The target is a DUF86 domain-containing protein from Caulobacterales.

Target sequence: MRCMPSDVPPTQKEMLAWLAIEDNAQLALSFVVGMTLEQFSGDRRTFYAVTRCLEIISEAARRLRGVQQDQHPHLEWRQIEDAGNVFRHVYQSVAESRVWMTVHQRIPEMLAAAQTALADTPPRTHQPK

Starting minibinder sequence: QVTKEDAQRVKDALRELQKESGMPDEMIEEFTRFYAKKGNPIAVNVFVESVKEETEELRAKKQ

Here is the predicted structure of the unmutated complex.
Amino acid sequence: MRCMPSDVPPTQKEMLAWLAIEDNAQLALSFVVGMTLEQFSGDRRTFYAVTRCLEIISEAARRLRGVQQDQHPHLEWRQIEDAGNVFRHVYQSVAESRVWMTVHQRIPEMLAAAQTALADTPPRTHQPK
Amino acid sequence: QVTKEDAQRVKDALRELQKESGMPDEMIEEFTRFYAKKGNPIAVNVFVESVKEETEELRAKKQ
């Protein structure tokens, strides 16, 4: 995997985008845990939940255009920005296949990148317990 | 009506992508079975072309 530390920390807006990627990548992965593709294909509720996560990740990726994206050149940013547009597929089986591929092949890379970008930023203020 | 040839096209396209992405063999077999059972020839073509496009994009970045 080619996820490298950032030299330029994210701005506040970019940090919010990375947080959205982290949260929704974790959610998408959790939604498909223990499933096969065949089970996913038969579970329209899970399909819609995952596609919503991808829509959010795609929008967040667009907000990272520029330095943040350039610092992760191994990621397929164009594919990620378009990943939430699953309804362009005429055939549901193709939509299911592409979503399944994205969740298993792209989303772990995005999660790792988000974790790296957030770790390279000074910690947020902690509230006392 | 997905033929054995169509299912093999899915597998072949995914094996090329695997070289660039590291997709597990198990996942390739899962897609192959999926299209052998549920696909139609047009859906197979659409999927295969999208996989080929992804493979080409990944290879172009490595140049």
């Amino acid at each position: 995997m080619r996820c490298m530390p950032s030299d330029v920390p994210p701005t506040q807006k970019e940090m919010l985008a990375w947080l959205a990627i982290e949260d929704n990548a974790q959610l998408a992965l959790s939604f498909v845990v223990g499933m096969t593709l065949e089970q996913f294909s038969g579970d329209r509720r899970t399909f819609y939940a995952v596609t919503r996560c991808l829509e959010i990740i795609s929008e967040a990726a667009r907000r990272l255009r520029g330095v943040q994206q350039d610092q992760h050149p191994h990621l397929e940013w164009r594919q990620i920005e378009d990943a939430g547009n699953v309804f362009r597929h005429v055939y549901q089986s193709v939509a299911e296949s592409r979503v399944w591929m994205t969740v298993h092949q792209r989303i772990p890379e995005m999660l790792a990148a988000a974790q790296t970008a957030l770790a390279d930023t000074p910690p947020r203020t902690h509230q006392p317990k | 009506q997905v033929t054995k040839e169509d299912a093999q096209r899915v597998k072949d396209a995914l094996r090329e992508l695997q070289k660039e992405s590291g997709m597990p063999d198990e996942m390739i077999e899962e897609f192959t079975r999926f299209y052998a059972k549920k696909g139609n020839p047009i859906a197979v073509n659409v999927f295969v072309e999208s996989v080929k496009e992804e493979t080409e994009e990944l290879r172009a970045k490595k140049q």

All structures and binding effects described here are computed, and experiments might show otherwise.

The first mutant is M27E/K61L. Binder Met27, in helix 2, rests against target Trp100, Met101 and His104, while binder Lys61, in helix 3, pairs with target Glu76 and hydrogen-bonds to the backbone of Pro73 and Leu75. Carrying both edits, the binder is predicted to be severely impaired relative to the starting design, which remains the current lead. No reliable pose emerges. A charge against nonpolar side chains or the loss of the lysine's bonds could be responsible.

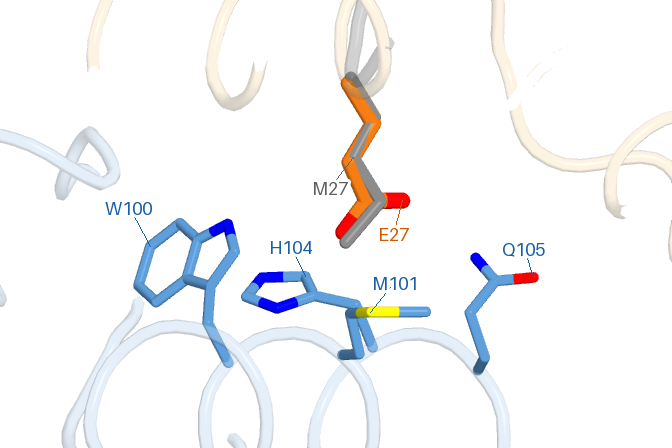
M27E overlaid on the earlier pose, with the old side chain gray, the new one orange, and target Trp100, Met101, His104 and Gln105 blue. Each close-up shows one of several predicted models, with close polar atoms joined by dashes; the text counts only contacts that most of the models share.

E30L replaces a helix 2 glutamate that touches target Thr36 and Leu37 and hydrogen-bonds to the Leu37 backbone. Relative to the current lead, it makes a poorer predicted binder. Leucine meets target Leu37 and Trp100, but this apparently cannot offset losing both the hydrogen bond and the salt bridge from binder Lys37 to target Glu38.

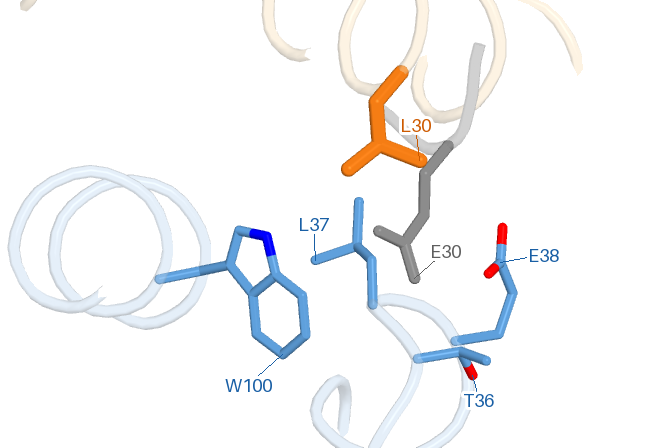
E30L beside target Thr36, Leu37, Glu38 and Trp100.

F34I/L58Y changes binder Phe34, which lies against target Leu37, Ser41 and Ser93, and binder Leu58, which touches target Glu76. The pair pushes predicted binding sharply downward. The mutant cannot be placed on the target with confidence, and this result alone does not separate the edits.

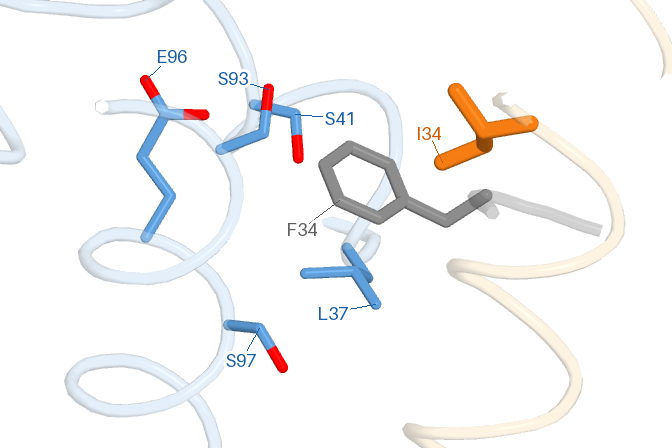
F34I among target Leu37, Ser41, Ser93, Glu96 and Ser97.

F34I alone removes the same helix 2 ring from target Leu37, Ser41 and Ser93. With this edit, the binder is greatly impaired in modelled binding compared with the current lead. Its placement is again uncertain, so F34I suffices for a large loss. A short, branched side chain probably cannot span the surface that the ring covers.

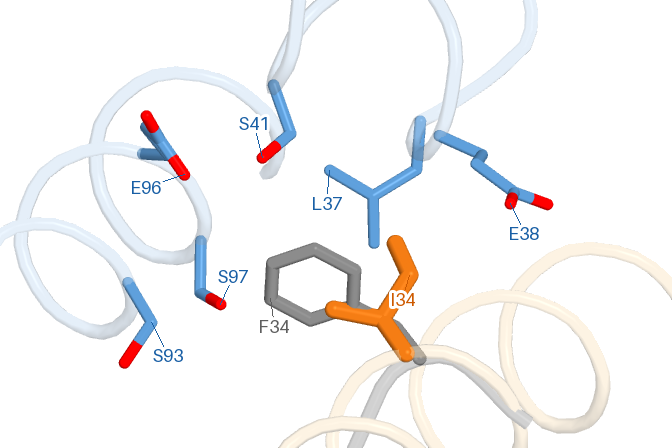
F34I overlaid on the earlier pose, near target Leu37, Ser41 and Ser93.

F31N alters a helix 2 phenylalanine nestled among target Leu37, Ser97, Trp100 and Met101. Against the current lead, the edit yields a much poorer binder in the prediction. No dependable contacts can be assigned, but a polar amide is likely a poor partner for this largely hydrophobic patch.

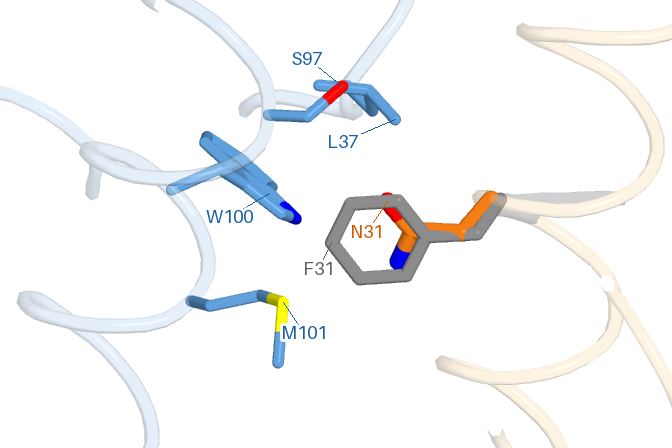
F31N overlaid on the earlier pose, near target Leu37, Ser97, Trp100 and Met101.

E30R reverses the charge of the binder glutamate beside target Thr36 and Leu37. It drives computed binding far below that of the current lead. The binding mode is unresolved, although arginine is longer and cannot accept a backbone hydrogen bond as a carboxylate does, which may explain the loss.

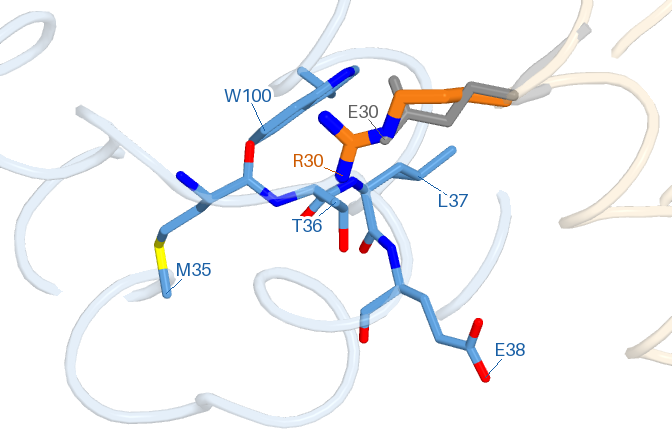
E30R overlaid on the earlier pose, near target Thr36, Leu37, Glu38 and Trp100.

F31V puts a small hydrophobic residue in place of the ring contacting target Leu37, Ser97, Trp100 and Met101. Carrying it, the binder is improved in predicted binding and becomes the current lead. Valine keeps all those partners except Ser97, which binder Phe34 now reaches. The site seems to need nonpolar character more than aromatic bulk.

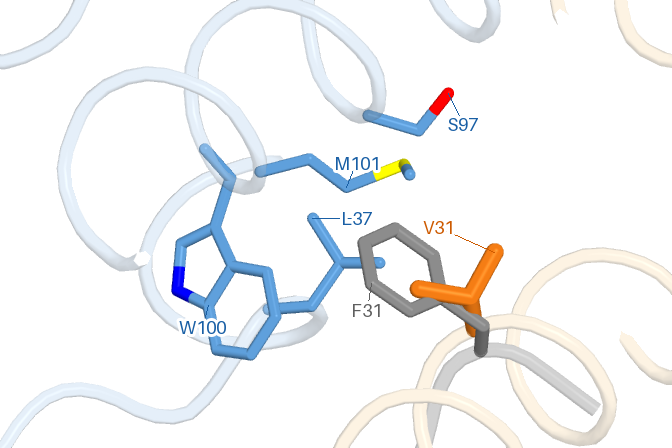
F31V among target Leu37, Ser97, Trp100 and Met101.

E30F/E54M removes two carboxylates. In the current lead, binder Glu30 touches target Thr36, Leu37 and Trp100 and retains its backbone hydrogen bond, while binder Glu54, in helix 3, forms salt bridges with target Arg98 and Arg106. Relative to that design, the pair makes a far poorer predicted binder. There is no trustworthy pose, and the loss of either polar anchor could contribute.

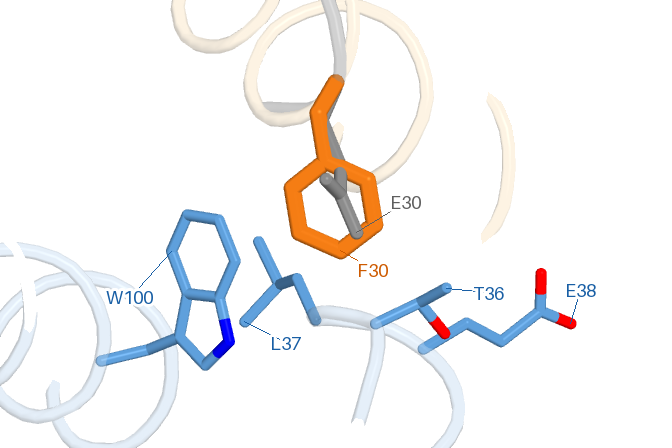
E30F overlaid on the earlier pose, near target Thr36, Leu37, Glu38 and Trp100.

M27Y exchanges the methionine lying on target Trp100, Met101 and His104 for an aromatic residue. The edit moves modelled binding downward from the current lead. Tyrosine keeps target Trp100 and His104, but both it and binder Val31 are out of contact with target Met101, suggesting that a flexible chain fits here better than a rigid ring.

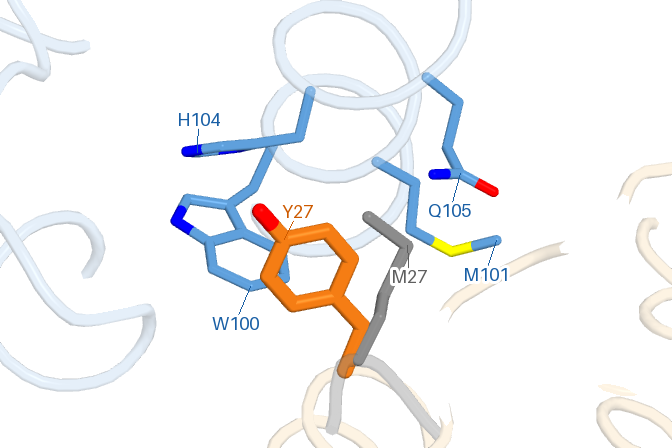
M27Y beside target Trp100, Met101, His104 and Gln105.

S21M lengthens a helix 1 serine that only grazes target Gln105 and Arg106. Bearing this edit, the binder is essentially unchanged in predicted binding, and the current lead stands. Methionine settles against target Gln105, a contact probably too peripheral to matter much.

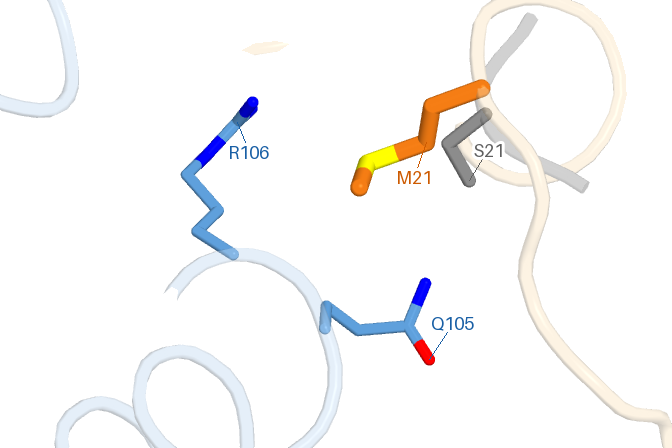
S21M beside target Gln105 and Arg106.

A43W enlarges a helix 3 alanine that touches target Tyr91. Compared with the current lead, the mutant is expected to be a much poorer binder. Tryptophan contacts target Tyr91 and Ser93, but binder Met27 and Val31 both lose target Trp100, and binder Phe34 loses target Ser97. The bulky ring may shift helix 2, outweighing a few gains elsewhere.

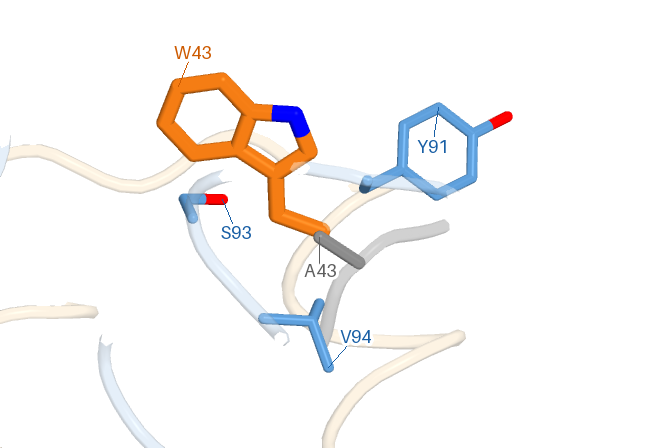
A43W beside target Tyr91, Ser93 and Val94.

G22S/V31M changes a loop glycine that skims target Gln105 and the valine seated on target Leu37, Trp100 and Met101. Together the edits leave computed binding about level with the current lead and are not kept. Serine remains marginal, while methionine contacts target Ser97 and Met101, perhaps trading one adequate packing arrangement for another.

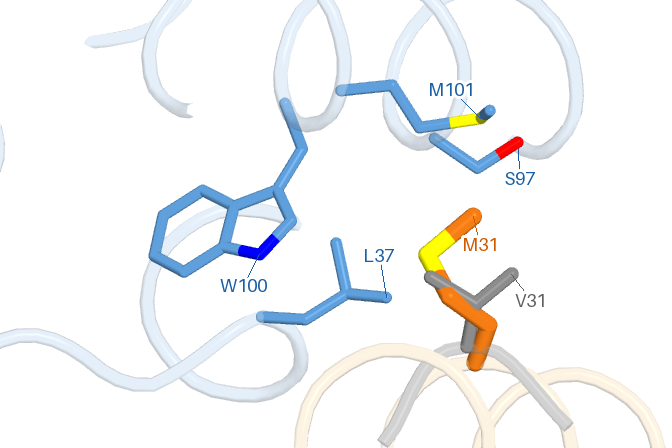
V31M among target Leu37, Ser97, Trp100 and Met101.

A43E gives a carboxylate to the binder position where alanine meets target Tyr91. Carrying A43E, the binder shows improved predicted binding and takes over as the current lead. Glutamate preserves that contact and hydrogen-bonds to target Ser93, while binder Ser21 gains a bond to target Gln105. A flexible acceptor plausibly suits the target's serine hydroxyl without the crowding of tryptophan.

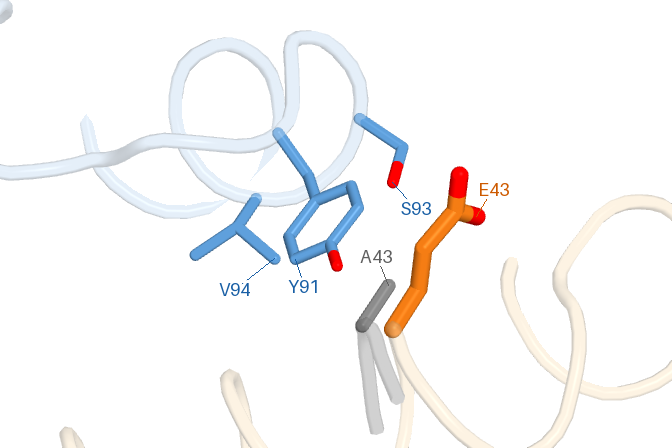
A43E beside target Tyr91, Ser93 and Val94.

V31I/Y35L alters two helix 2 residues. Binder Val31 contacts target Leu37, Trp100 and Met101, and binder Tyr35 hydrogen-bonds to target Ser97 and the Ser93 backbone. Relative to the current lead, the pair makes a better predicted binder, and both edits are carried forward. Isoleucine touches target Leu37 and Met101, and leucine touches target Ser93. In helix 3, binder Phe47 gains target Ser97 and binder Glu57 bonds to target Gln79. Repacking may outweigh the lost tyrosine bonds, but neither edit can be credited alone.

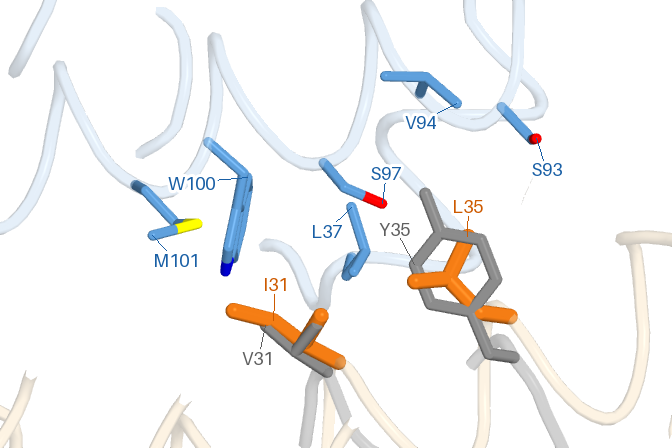
V31I/Y35L near target Leu37, Ser93, Ser97, Trp100 and Met101.

E30W substitutes an indole for the carboxylate that still bonds to the backbone of target Leu37. It sends predicted binding steeply downward from the current lead. No convincing pose is found. Like the other replacements at this position, tryptophan lacks a side-chain acceptor, which is the likely common cause.

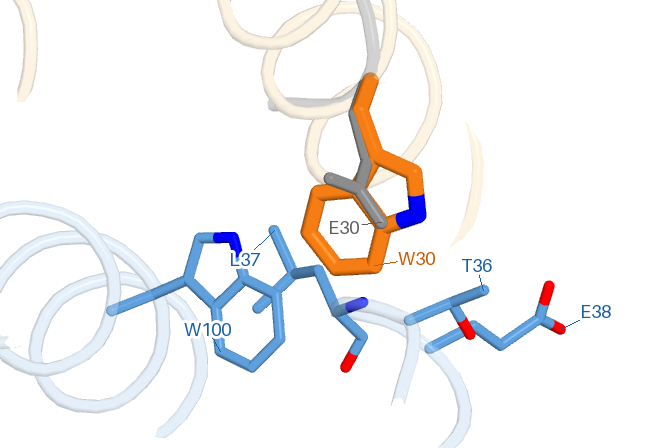
E30W overlaid on the earlier pose, near target Thr36, Leu37, Glu38 and Trp100.

E54R reverses the charge of the glutamate that touches target Gln79 and pairs with target Arg98 and Arg106. With E54R, the binder is impaired in modelled binding relative to the current lead. Arginine keeps the Gln79 contact but forms neither salt bridge, and is probably disfavored beside two positive target residues.

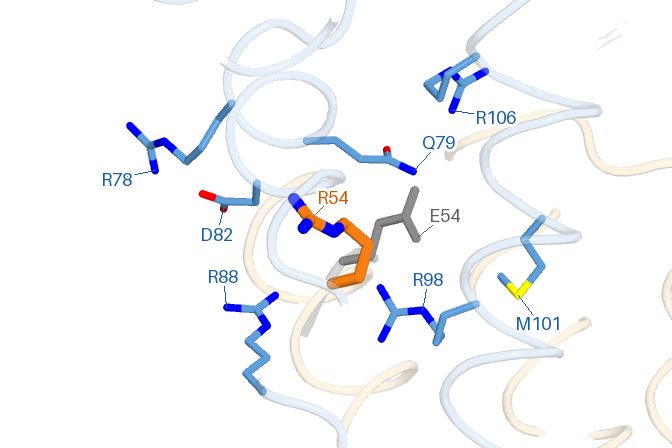
E54R near target Gln79, Asp82, Arg98 and Arg106.

E57Q neutralizes the helix 3 glutamate that hydrogen-bonds to target Gln79. Set against the current lead, it gives a roughly equivalent predicted binder and is not retained. Glutamine bonds to the same partner, so the charge appears dispensable.

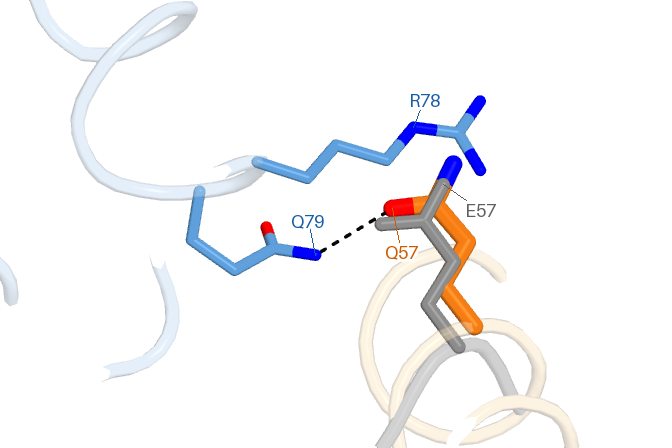
E57Q beside target Arg78 and Gln79.

K61L, now alone, removes the lysine linked to target Glu76 and the Leu75 backbone. The edit moves predicted binding essentially nowhere, and the current lead stays. Leucine only brushes target Glu76 and Arg78, though new contacts from binder Lys38 to target Ser41 and binder Leu58 to target Gln79 may compensate. This points to M27E as the main liability in the first mutant, although the backgrounds differ.

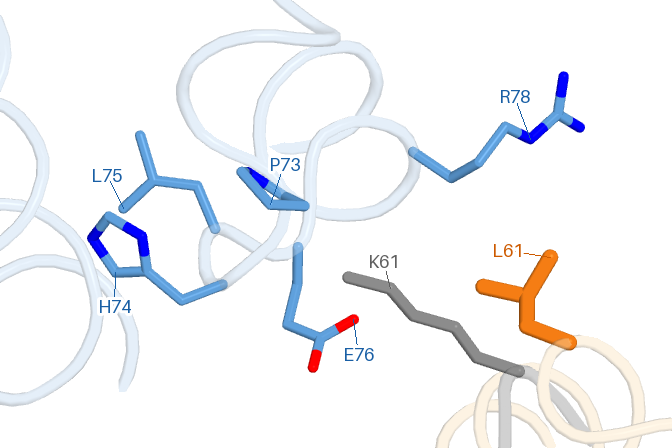
K61L near target Pro73, Leu75, Glu76 and Arg78.

The best design overall carries F31I/Y35L/A43E. It is predicted to bind far better than the starting design, with a confidently modelled interface.

Final sequence: QVTKEDAQRVKDALRELQKESGMPDEMIEEITRFLAKKGNPIEVNVFVESVKEETEELRAKKQ

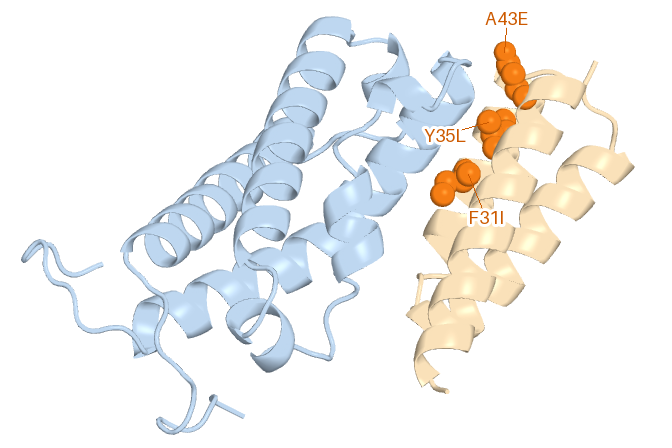
The final complex, with the target pale blue, the binder pale orange and the side chains changed by F31I/Y35L/A43E as orange spheres.

The predictions favor a binder that covers target Leu37, Trp100 and Met101 with well-fitted hydrophobic side chains: flexible methionine at binder position 27, an aliphatic residue such as isoleucine or valine at 31, and phenylalanine at 34. Leucine at 35 is favored together with isoleucine at 31, and binder Phe47, never varied, packs alongside them. Around this core, glutamates are preferred at 30 for the target's Leu37 backbone, at 43 for its Ser93, and at 54 for its Arg98 and Arg106. Binder positions 21, 57 and 61 tolerate the edits tried. The predictions disfavor replacing binder Glu30, as well as tyrosine and probably glutamate at 27, asparagine at 31, isoleucine at 34, tryptophan at 43 and a positive charge at 54.